# Changing a nanobody against a pantoate--beta-alanine ligase-like protein

The target was a pantoate--beta-alanine ligase-like protein from Mesangiospermae.

Target sequence: MSLPINKSLSIAKFAVQTGQVSCKELINSVMQEISESGGKIDYAEIEDQESLEAVEEIKKPIVFCIAAWFGKVRLIDDIEISV

Starting nanobody, numbered sequentially rather than by an antibody scheme: QVQLVESGGGLVQPGGSLRLSCAASGSISRNSSYGWYRQAPGKQRELVAHIRRSGRIYYADSVKGRFTISRDNAKNTVYLQMNSLKPEDTAVYYCNERNRRRYLEDGGPLPGYNSWGQGTQVTVSS

Predicted complex (target, then binder):
């Protein structure tokens, strides 16, 4: 059920591992991928893993959480990304 | 708005167990993360464990395998089961709720909020 979200989150994890540090660019990229897959974004957030505060750049471990609607079904998942 | 009250702290010998409870006065929300933090004298507050909005759970390395966080939505309560306690676990333990933030296309994230309880003291001493 959450395969489209998990796939996009895994691609974002790879981007961080290869040098992406901008949360805004990651969020926009994932939102575009999910929209192209037929999803409607409810929210997409990157937060510090411990404080759960929003961050602008990825310098410490983060959690990337996405909720999106596919038709009438709402899916939610997240991924932890270490740096 | 949810108010949080911790209980279950106390004095215990090393190797002992305690179960902390965090009673929420309002409904526990699926759009919130719930967690336990602790603060020892002279130290900064640190994360112990949280249950994220997705339902996934995170533990700090120092407590992994010894502590278990759980929630009971029917009782509006979050728990922290603490086993194999060590003197290093001595601290005031705080319950926390963090509400969801949204990223809007043009307006940026909507403000979230967090609520903290007053804390419960845990002392591990021989």
């Amino acid at each position: 059920m959450s395969l489209p979200i998990n796939k996009s989150l895994s691609i974002a994890k790879f981007a961080v591992q290869t040098g992406q540090v901008s949360c805004k660019e990651l969020i926009n990229s994932v939102m575009q991928e999910i929209s192209e897959s037929g999803g409607k974004i409810d929210y997409a957030e990157i937060e510090d893993q411990e404080s759960l505060e929003a961050v602008e750049e990825i310098k410490k471990p983060i959690v990337f959480c996405i909720a999106a609607w596919f038709g009438k079904v709402r899916l939610i998942d997240d991924i932890e990304i270490s740096v | 708005q949810v108010q949080l009250v911790e209980s279950g702290g106390g004095l215990v010998q090393p190797g002992g167990s305690l179960r902390l409870s965090c009673a929420a006065s309002g409904s526990i929300s699926r759009n919130s993360s719930y967690g336990w933090y602790r603060q020892a004298p002279g130290k900064q507050r640190e994360l112990v464990a949280h249950i994220r909005r997705s339902g996934r759970i995170y533990y700090a390395d120092s407590v992994k395998g010894r502590f278990t966080i759980s929630r009971d939505n029917a009782k509006n309560t979050v728990y922290l089961q603490m086993n194999s306690l060590k003197p290093e676990d001595t601290a005031v333990y705080y319950c926390n709720e963090r509400n969801r933030r949204r990223y809007l296309e043009d307006g940026g994230p909507l403000p979230g909020y967090n609520s903290w309880g007053q804390g419960t003291q845990v002392t591990v001493s021989s």

All structures and binding outcomes here were computed predictions, not laboratory measurements.

## Mutant 1: R98Q and R100G

R98Q and R100G removed two positive charges from CDR3. Arg98 had touched the target's Ser51 backbone, Leu52 and Glu53, while Arg100 had salt-bridged target Asp42 and rested against Tyr43.

Predicted affinity decreased sharply, so the starting design remained the baseline. The mutant could not be placed reliably on the target, possibly because it had lost attraction to this acidic surface.

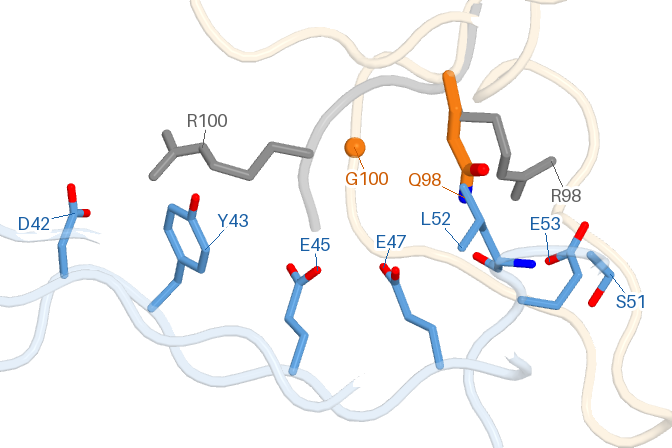
R98Q and R100G, overlaid on the baseline pose, with old side chains gray, new ones orange and target residues, including Asp42, Tyr43 and Glu53, blue. These views use one predicted model apiece and draw its polar contacts as dashes; some don't hold up in repeat predictions, and the text doesn't count them.

## Mutant 2: R52K, R53Y and R56P

R52K, R53Y and R56P replaced the CDR2 arginines. Each had paired with target acids: Arg52 with Asp78 and Glu80, Arg53 with Glu45 and Glu47, and Arg56 with Asp77 and Asp78.

A large decrease in predicted affinity ruled the set out. No dependable binding mode emerged. Lost salt bridges were a plausible cause, and proline may also have distorted the loop.

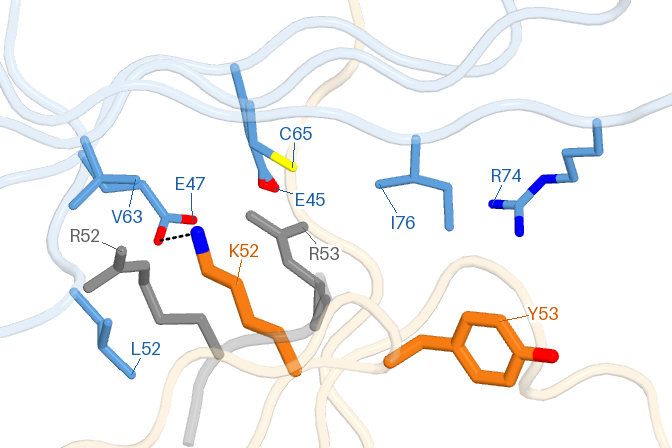
R52K and R53Y near target Glu45, Glu47, Val63 and Ile76.

## Mutant 3: R98K and N114T

R98K and N114T both lay in CDR3. Arg98 had hydrogen-bonded to the target's Ser51 backbone, leaned on Leu52 and paired with Glu53. Asn114 had made no lasting contact.

Predicted affinity increased, and this mutant became the baseline. Lys98 kept only the packing against target Leu52, and Thr114 had no stable partner. Lysine preserved the positive charge, but the contacts did not explain the gain.

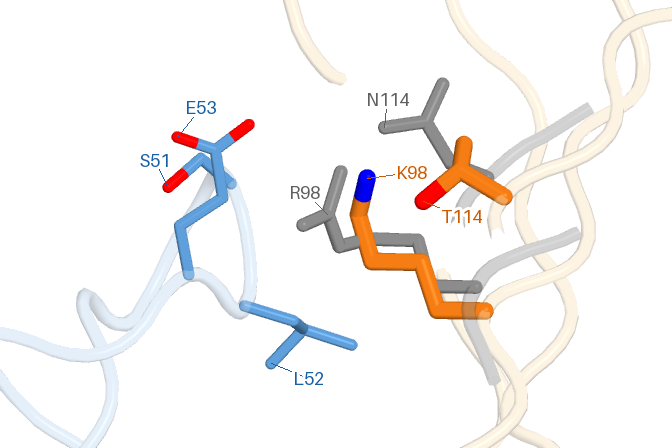
R98K and N114T with target Ser51, Leu52 and Glu53.

## Mutant 4: R102G, E105Q and P109R

R102G, E105Q and P109R altered a loosely engaged stretch of CDR3. Arg102 had only grazed target Asp42 and Tyr43, and neither Glu105 nor Pro109 had held a contact.

All three changes entered the baseline, because predicted affinity increased. Gln105 hydrogen-bonded to target Ser35 and the Ile41 backbone, Arg109 salt-bridged target Glu45, and Gly102 made little contact. Nearby, binder Tyr103 settled against target Ile27 and binder Arg101 paired with target Glu53, although the binder's Arg53 and Arg100 lost salt bridges. The loop probably found a better fit, but no single change could be credited.

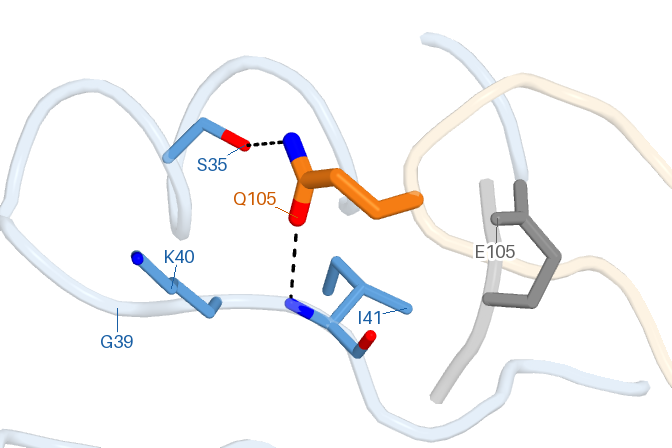
E105Q beside target Ser35 and Ile41, with the earlier binder overlaid on the new pose.

## Mutant 5: R56E and Q105V

R56E reversed a CDR2 charge that had paired with target Asp77 and Asp78. Q105V removed the CDR3 amide that had bonded to target Ser35 and Ile41.

Predicted affinity decreased steeply, and the baseline stood. Glu56 scarcely reached target Asp78, and Val105 only brushed target Met31. An acid facing aspartates was probably repelled, though the short valine may have added to the cost.

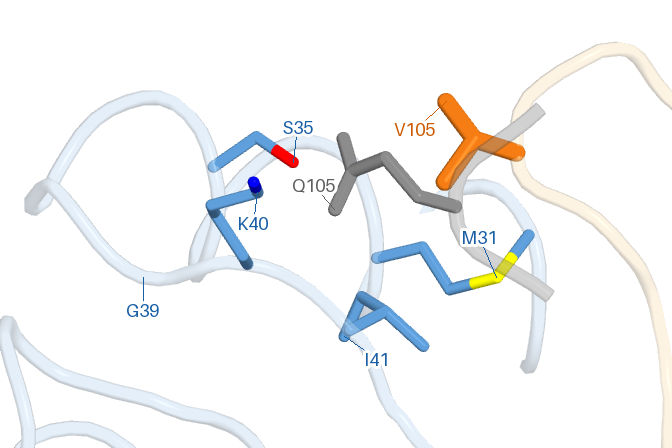
Q105V among target Met31, Ser35 and Ile41.

## Mutant 6: R100G, R101L and R109I

R100G, R101L and R109I neutralized three CDR3 positions. Arg100 had salt-bridged target Asp42, Arg101 target Glu47 and Glu53, and Arg109 target Glu45.

The mutant was discarded after a large decrease in predicted affinity. Its placement was too uncertain to read contacts from, but removing so much positive charge likely spoiled the match to the target's acids.

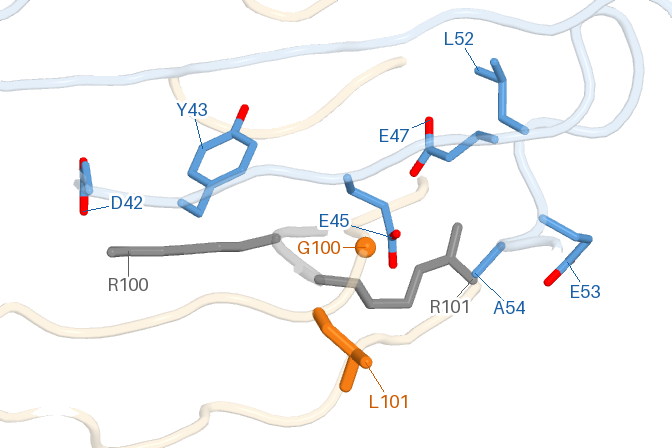
R100G and R101L, overlaid on the baseline pose, near target Asp42, Glu47 and Glu53.

## Mutant 7: S33I, K98T and R109N

S33I enlarged a CDR1 residue that had lightly touched target Leu52. K98T replaced a lysine then contacting target Ser51, Leu52 and Glu53, and R109N removed the partner of target Glu45.

Predicted affinity decreased greatly, and none of the changes was kept. The model found no convincing arrangement. Lost charge pairs or crowding by isoleucine could have been responsible.

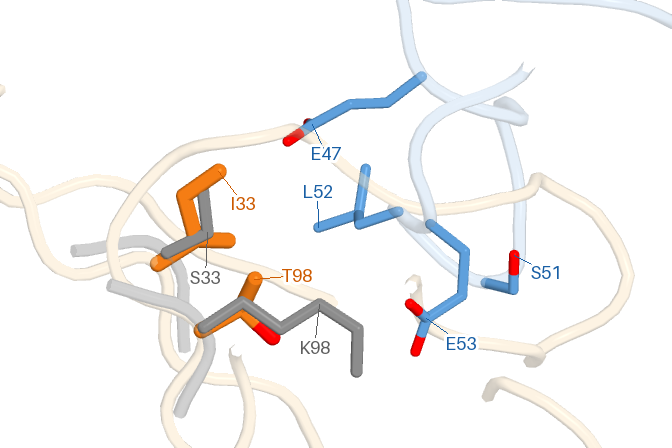
S33I and K98T, overlaid on the baseline pose, near target Ser51, Leu52 and Glu53.

## Mutant 8: H50D, R101K and R109T

H50D put an acid in CDR2, where His50 had bonded to the target's Gln49 backbone and lain against Leu52. R101K shortened the partner of target Glu47 and Glu53, and R109T removed that of target Glu45.

The baseline stayed, as predicted affinity decreased sharply. The complex could not be modelled with confidence. Adding a negative charge while removing a positive one probably suited this acidic site poorly.

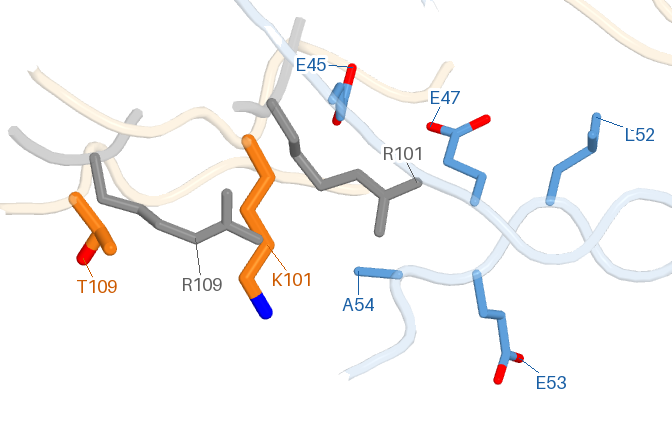
R101K and R109T near target Glu45, Glu47 and Glu53.

## Mutant 9: N31D

N31D exchanged a CDR1 amide for an acid of nearly the same shape. Asn31 had hydrogen-bonded to target Arg74.

This single change increased predicted affinity and joined the baseline. Asp31 formed a salt bridge with target Arg74, and it both hydrogen-bonded to and packed against target Tyr43. The likely lesson was that charge matching is local: even on a mostly acidic site, an acid can help where it faces an arginine.

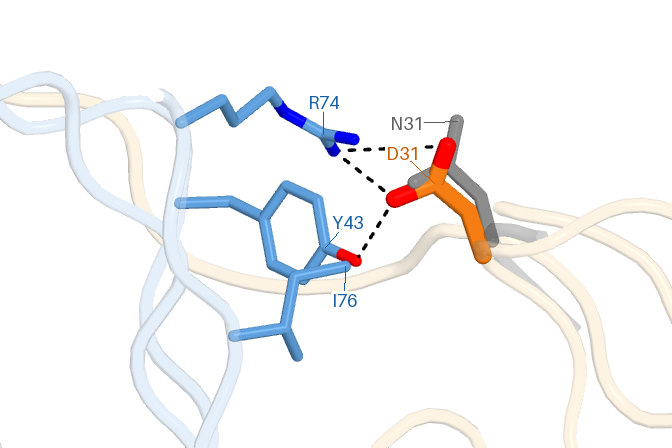
N31D with target Tyr43, Arg74 and Ile76.

## Mutant 10: R101H and L110T

R101H and L110T changed the CDR3 neighbors of target Tyr43. In this baseline Arg101 only skimmed that ring, whereas Leu110 rested against it.

Predicted affinity decreased, and the pair was dropped. His101 made glancing contact with target Tyr43 and Ala44, and Thr110 held none. Loss of leucine's hydrophobic packing was the simplest explanation, although the changes were not tested separately.

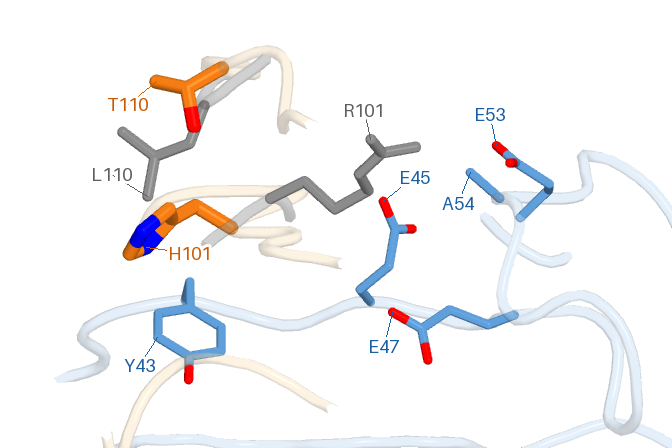
R101H and L110T near target Tyr43, Glu45 and Glu47.

## Mutant 11: Q105M

Q105M put a nonpolar side chain of similar length where Gln105 had hydrogen-bonded to target Ser35 and the Ile41 backbone.

Predicted affinity was essentially unchanged, so the baseline kept glutamine. Met105 nestled against target Met31, Gln32 and Ile41. Packing apparently made up for the hydrogen bonds, suggesting that reach mattered more here than polarity. The shorter valine in mutant 5 had made hardly any contact.

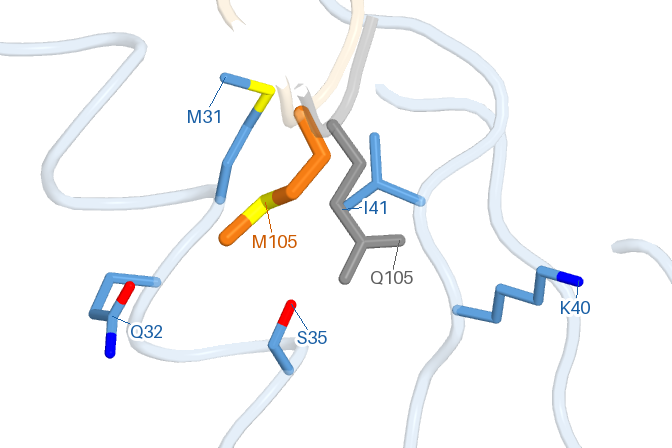
Q105M among target Met31, Gln32, Ser35 and Ile41.

## Mutant 12: R52K, R53Y and Y103W

R52K and R53Y in CDR2 came with Y103W in CDR3. Arg52 had bridged target Asp78 and Glu80 while lying against Leu52 and Val63. Arg53 had paired with target Glu47 and touched Tyr43 and Cys65. Tyr103 had contacted target Ile27 and shared a backbone hydrogen bond with Ala44.

The result was a large decrease in predicted affinity, leaving the baseline as it was. Lys52 switched to target Glu47, and Tyr53 met only target Ile76. Trp103 preserved the tyrosine's contacts, so the disrupted CDR2 salt bridges seemed the likelier cause.

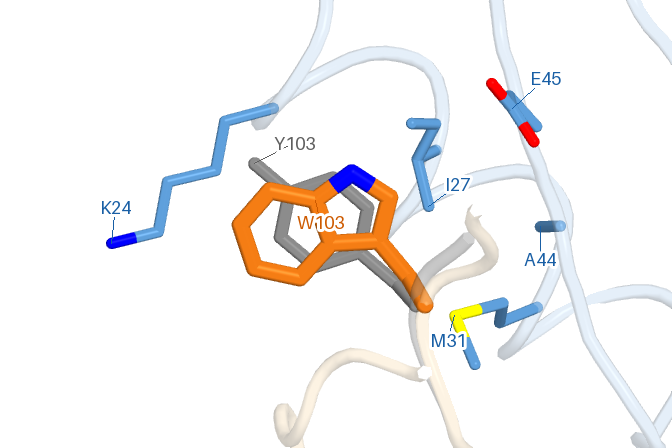
Y103W near target Ile27, Met31 and Ala44.

## Mutant 13: S33R and R109P

S33R added an arginine to CDR1, where Ser33 had just reached target Leu52. R109P took from CDR3 the arginine paired with target Glu45.

Predicted affinity decreased steeply, and both changes were set aside. Pro109 had no stable contact. Arg33 paired with target Glu47, while binder Arg53 shifted from that acid to target Glu45, and framework Tyr37 lost its bond to the target's Glu50 backbone. Net charge was the same, so the placement of charges, or proline's effect on the loop, probably mattered.

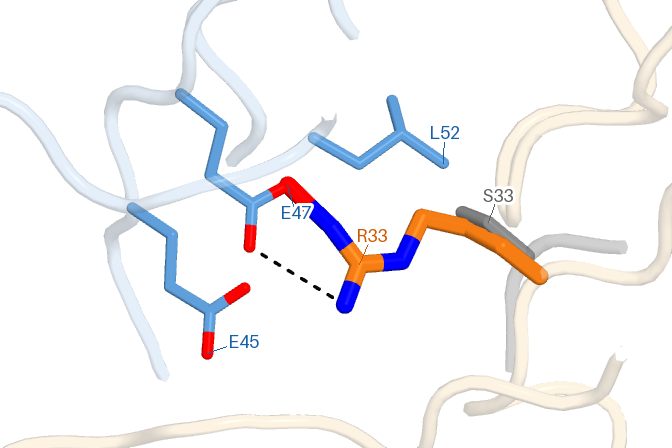
S33R with target Glu45, Glu47 and Leu52.

## Mutant 14: H50I, R52N and K98N

H50I, R52N and K98N replaced binder residues surrounding target Leu52. His50 had also bonded to the target's Gln49 backbone, Arg52 to its Asp78 and Glu80, and Lys98 to its Glu53.

With predicted affinity greatly decreased, the mutant went no further. No trustworthy complex was obtained, perhaps because charge pairing and the cover over Leu52 were disturbed together.

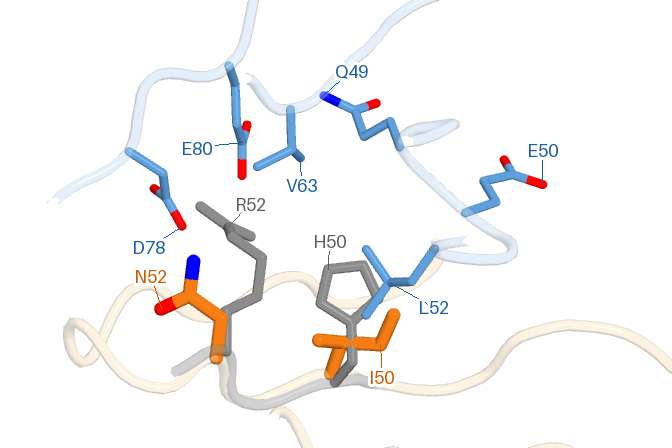
H50I and R52N, overlaid on the baseline pose, near target Gln49, Leu52, Asp78 and Glu80.

## Mutant 15: R52I and R53F

R52I and R53F made two CDR2 positions hydrophobic. Besides their salt bridges, Arg52 had packed against target Leu52 and Val63, and Arg53 against target Tyr43 and Cys65.

Predicted affinity decreased sharply, and the arginines stayed. Ile52 and Phe53 retained those packing partners, and Phe53 added target Ile76, but neither could pair with an acid. Packing alone apparently could not replace arginine's combination of a long hydrocarbon stem and a charged tip.

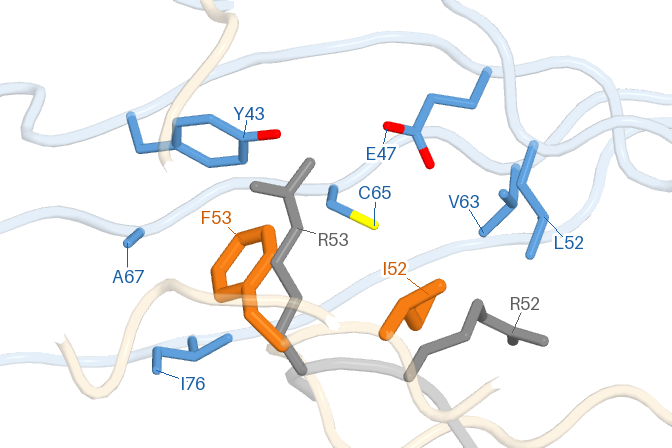
R52I and R53F among target Tyr43, Leu52, Val63, Cys65 and Ile76.

## Mutant 16: R53H and Y103F

R53H replaced the CDR2 partner of target Glu47. Y103F removed the hydroxyl from Tyr103, which had touched target Ile27 and bonded through its backbone to target Ala44.

Neither was carried forward, since predicted affinity decreased greatly. His53 hydrogen-bonded to target Tyr43 but made no salt bridge. Phe103 moved toward target Met31 and Ile41, and its backbone bond shifted to target Asp42. The missing charge, the displaced loop or both may have been to blame.

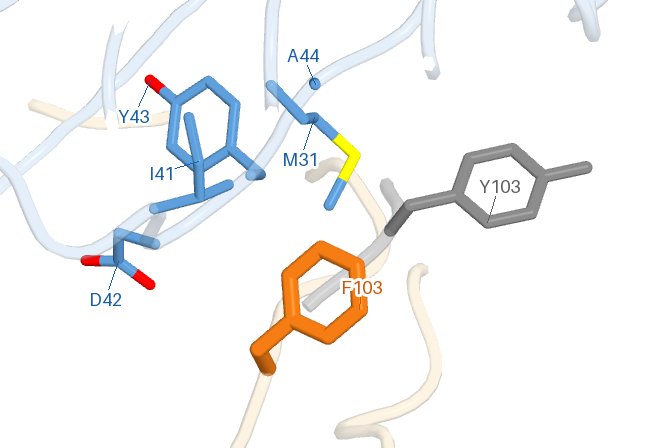
Y103F near target Met31, Ile41, Asp42 and Ala44, with the earlier binder overlaid on the new pose.

## Mutant 17: R56H

R56H changed the CDR2 arginine that had salt-bridged target Asp77 and Asp78 and bonded to the Asp78 backbone.

Predicted affinity held about level, and the baseline retained arginine. His56 hydrogen-bonded to both the backbone and side chain of target Asp78. A hydrogen-bond donor therefore seemed sufficient here, something the glutamate and proline side chains tried earlier could not offer.

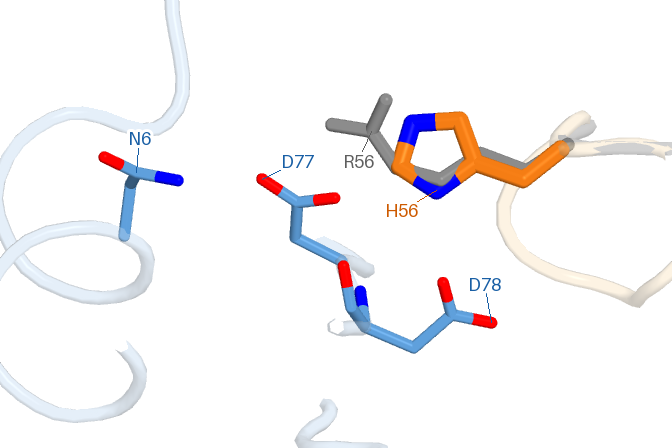
R56H beside target Asn6, Asp77 and Asp78.

## Mutant 18: R101A, L104G and R109K

R101A, L104G and R109K shortened three CDR3 side chains. Arg101 had grazed target Tyr43, Leu104 had brushed target Met31 and Asp42, and Arg109 had paired with target Glu45.

Predicted affinity decreased, so the baseline was kept. The Ala101 backbone bonded to target Glu45, but Lys109 held no contact and Gly104 remained marginal. Binder Tyr37 and His50 also lost their bonds to the target backbone. Lysine's shorter reach or glycine's flexibility may have unsettled the fit.

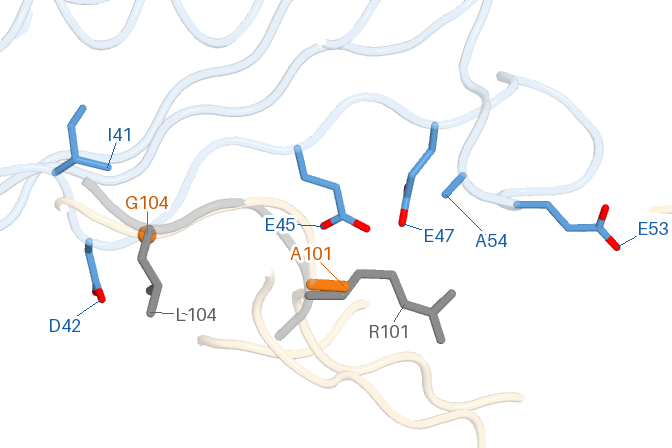
R101A and L104G near target Ile41, Asp42 and Glu45.

## The final design

The best design was mutant 9, carrying N31D, R98K, R102G, E105Q, P109R and N114T. Its predicted affinity was far higher than that of the starting nanobody, and its interface was modelled with confidence.

Final sequence: QVQLVESGGGLVQPGGSLRLSCAASGSISRDSSYGWYRQAPGKQRELVAHIRRSGRIYYADSVKGRFTISRDNAKNTVYLQMNSLKPEDTAVYYCNEKNRRGYLQDGGRLPGYTSWGQGTQVTVSS

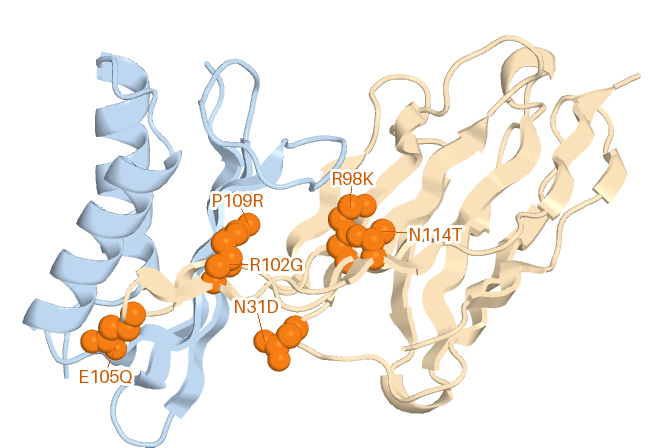
The whole final complex, with the target pale blue, the binder pale orange and side chains that differ from the start as orange spheres.

## What this target wants from a binder

The predictions favored positive side chains placed against particular target acids. In CDR2, these were Arg52 facing target Asp78 and Glu80, and Arg53 facing target Glu47. In CDR3, they were Lys98 facing target Glu53 and Arg109 facing target Glu45. Every mutant that replaced one of these lost predicted affinity, although each carried other changes too. Binder position 56 accepted either arginine or histidine as a donor to target Asp78.

Around these charges, the models favored aspartate at binder position 31 opposite target Arg74, the only gain traced to a single change. Position 105 suited a long, neutral glutamine or methionine. Binder Tyr103 lay against target Ile27 and Ala44, and Leu110 provided hydrophobic contact with target Tyr43. The binder's Tyr37, Leu47, His50 and Y58-side hydrogen bonding and packing held the target loop from Gln49 to Leu52.

The predictions argued against stripping positive charge from CDR2 or CDR3, relying on hydrophobic packing alone at positions 52 and 53, and moving an arginine from position 109 to 33. Acids at 50 or 56 and prolines at 56 or 109 also looked unfavorable, though they were seen only alongside other changes.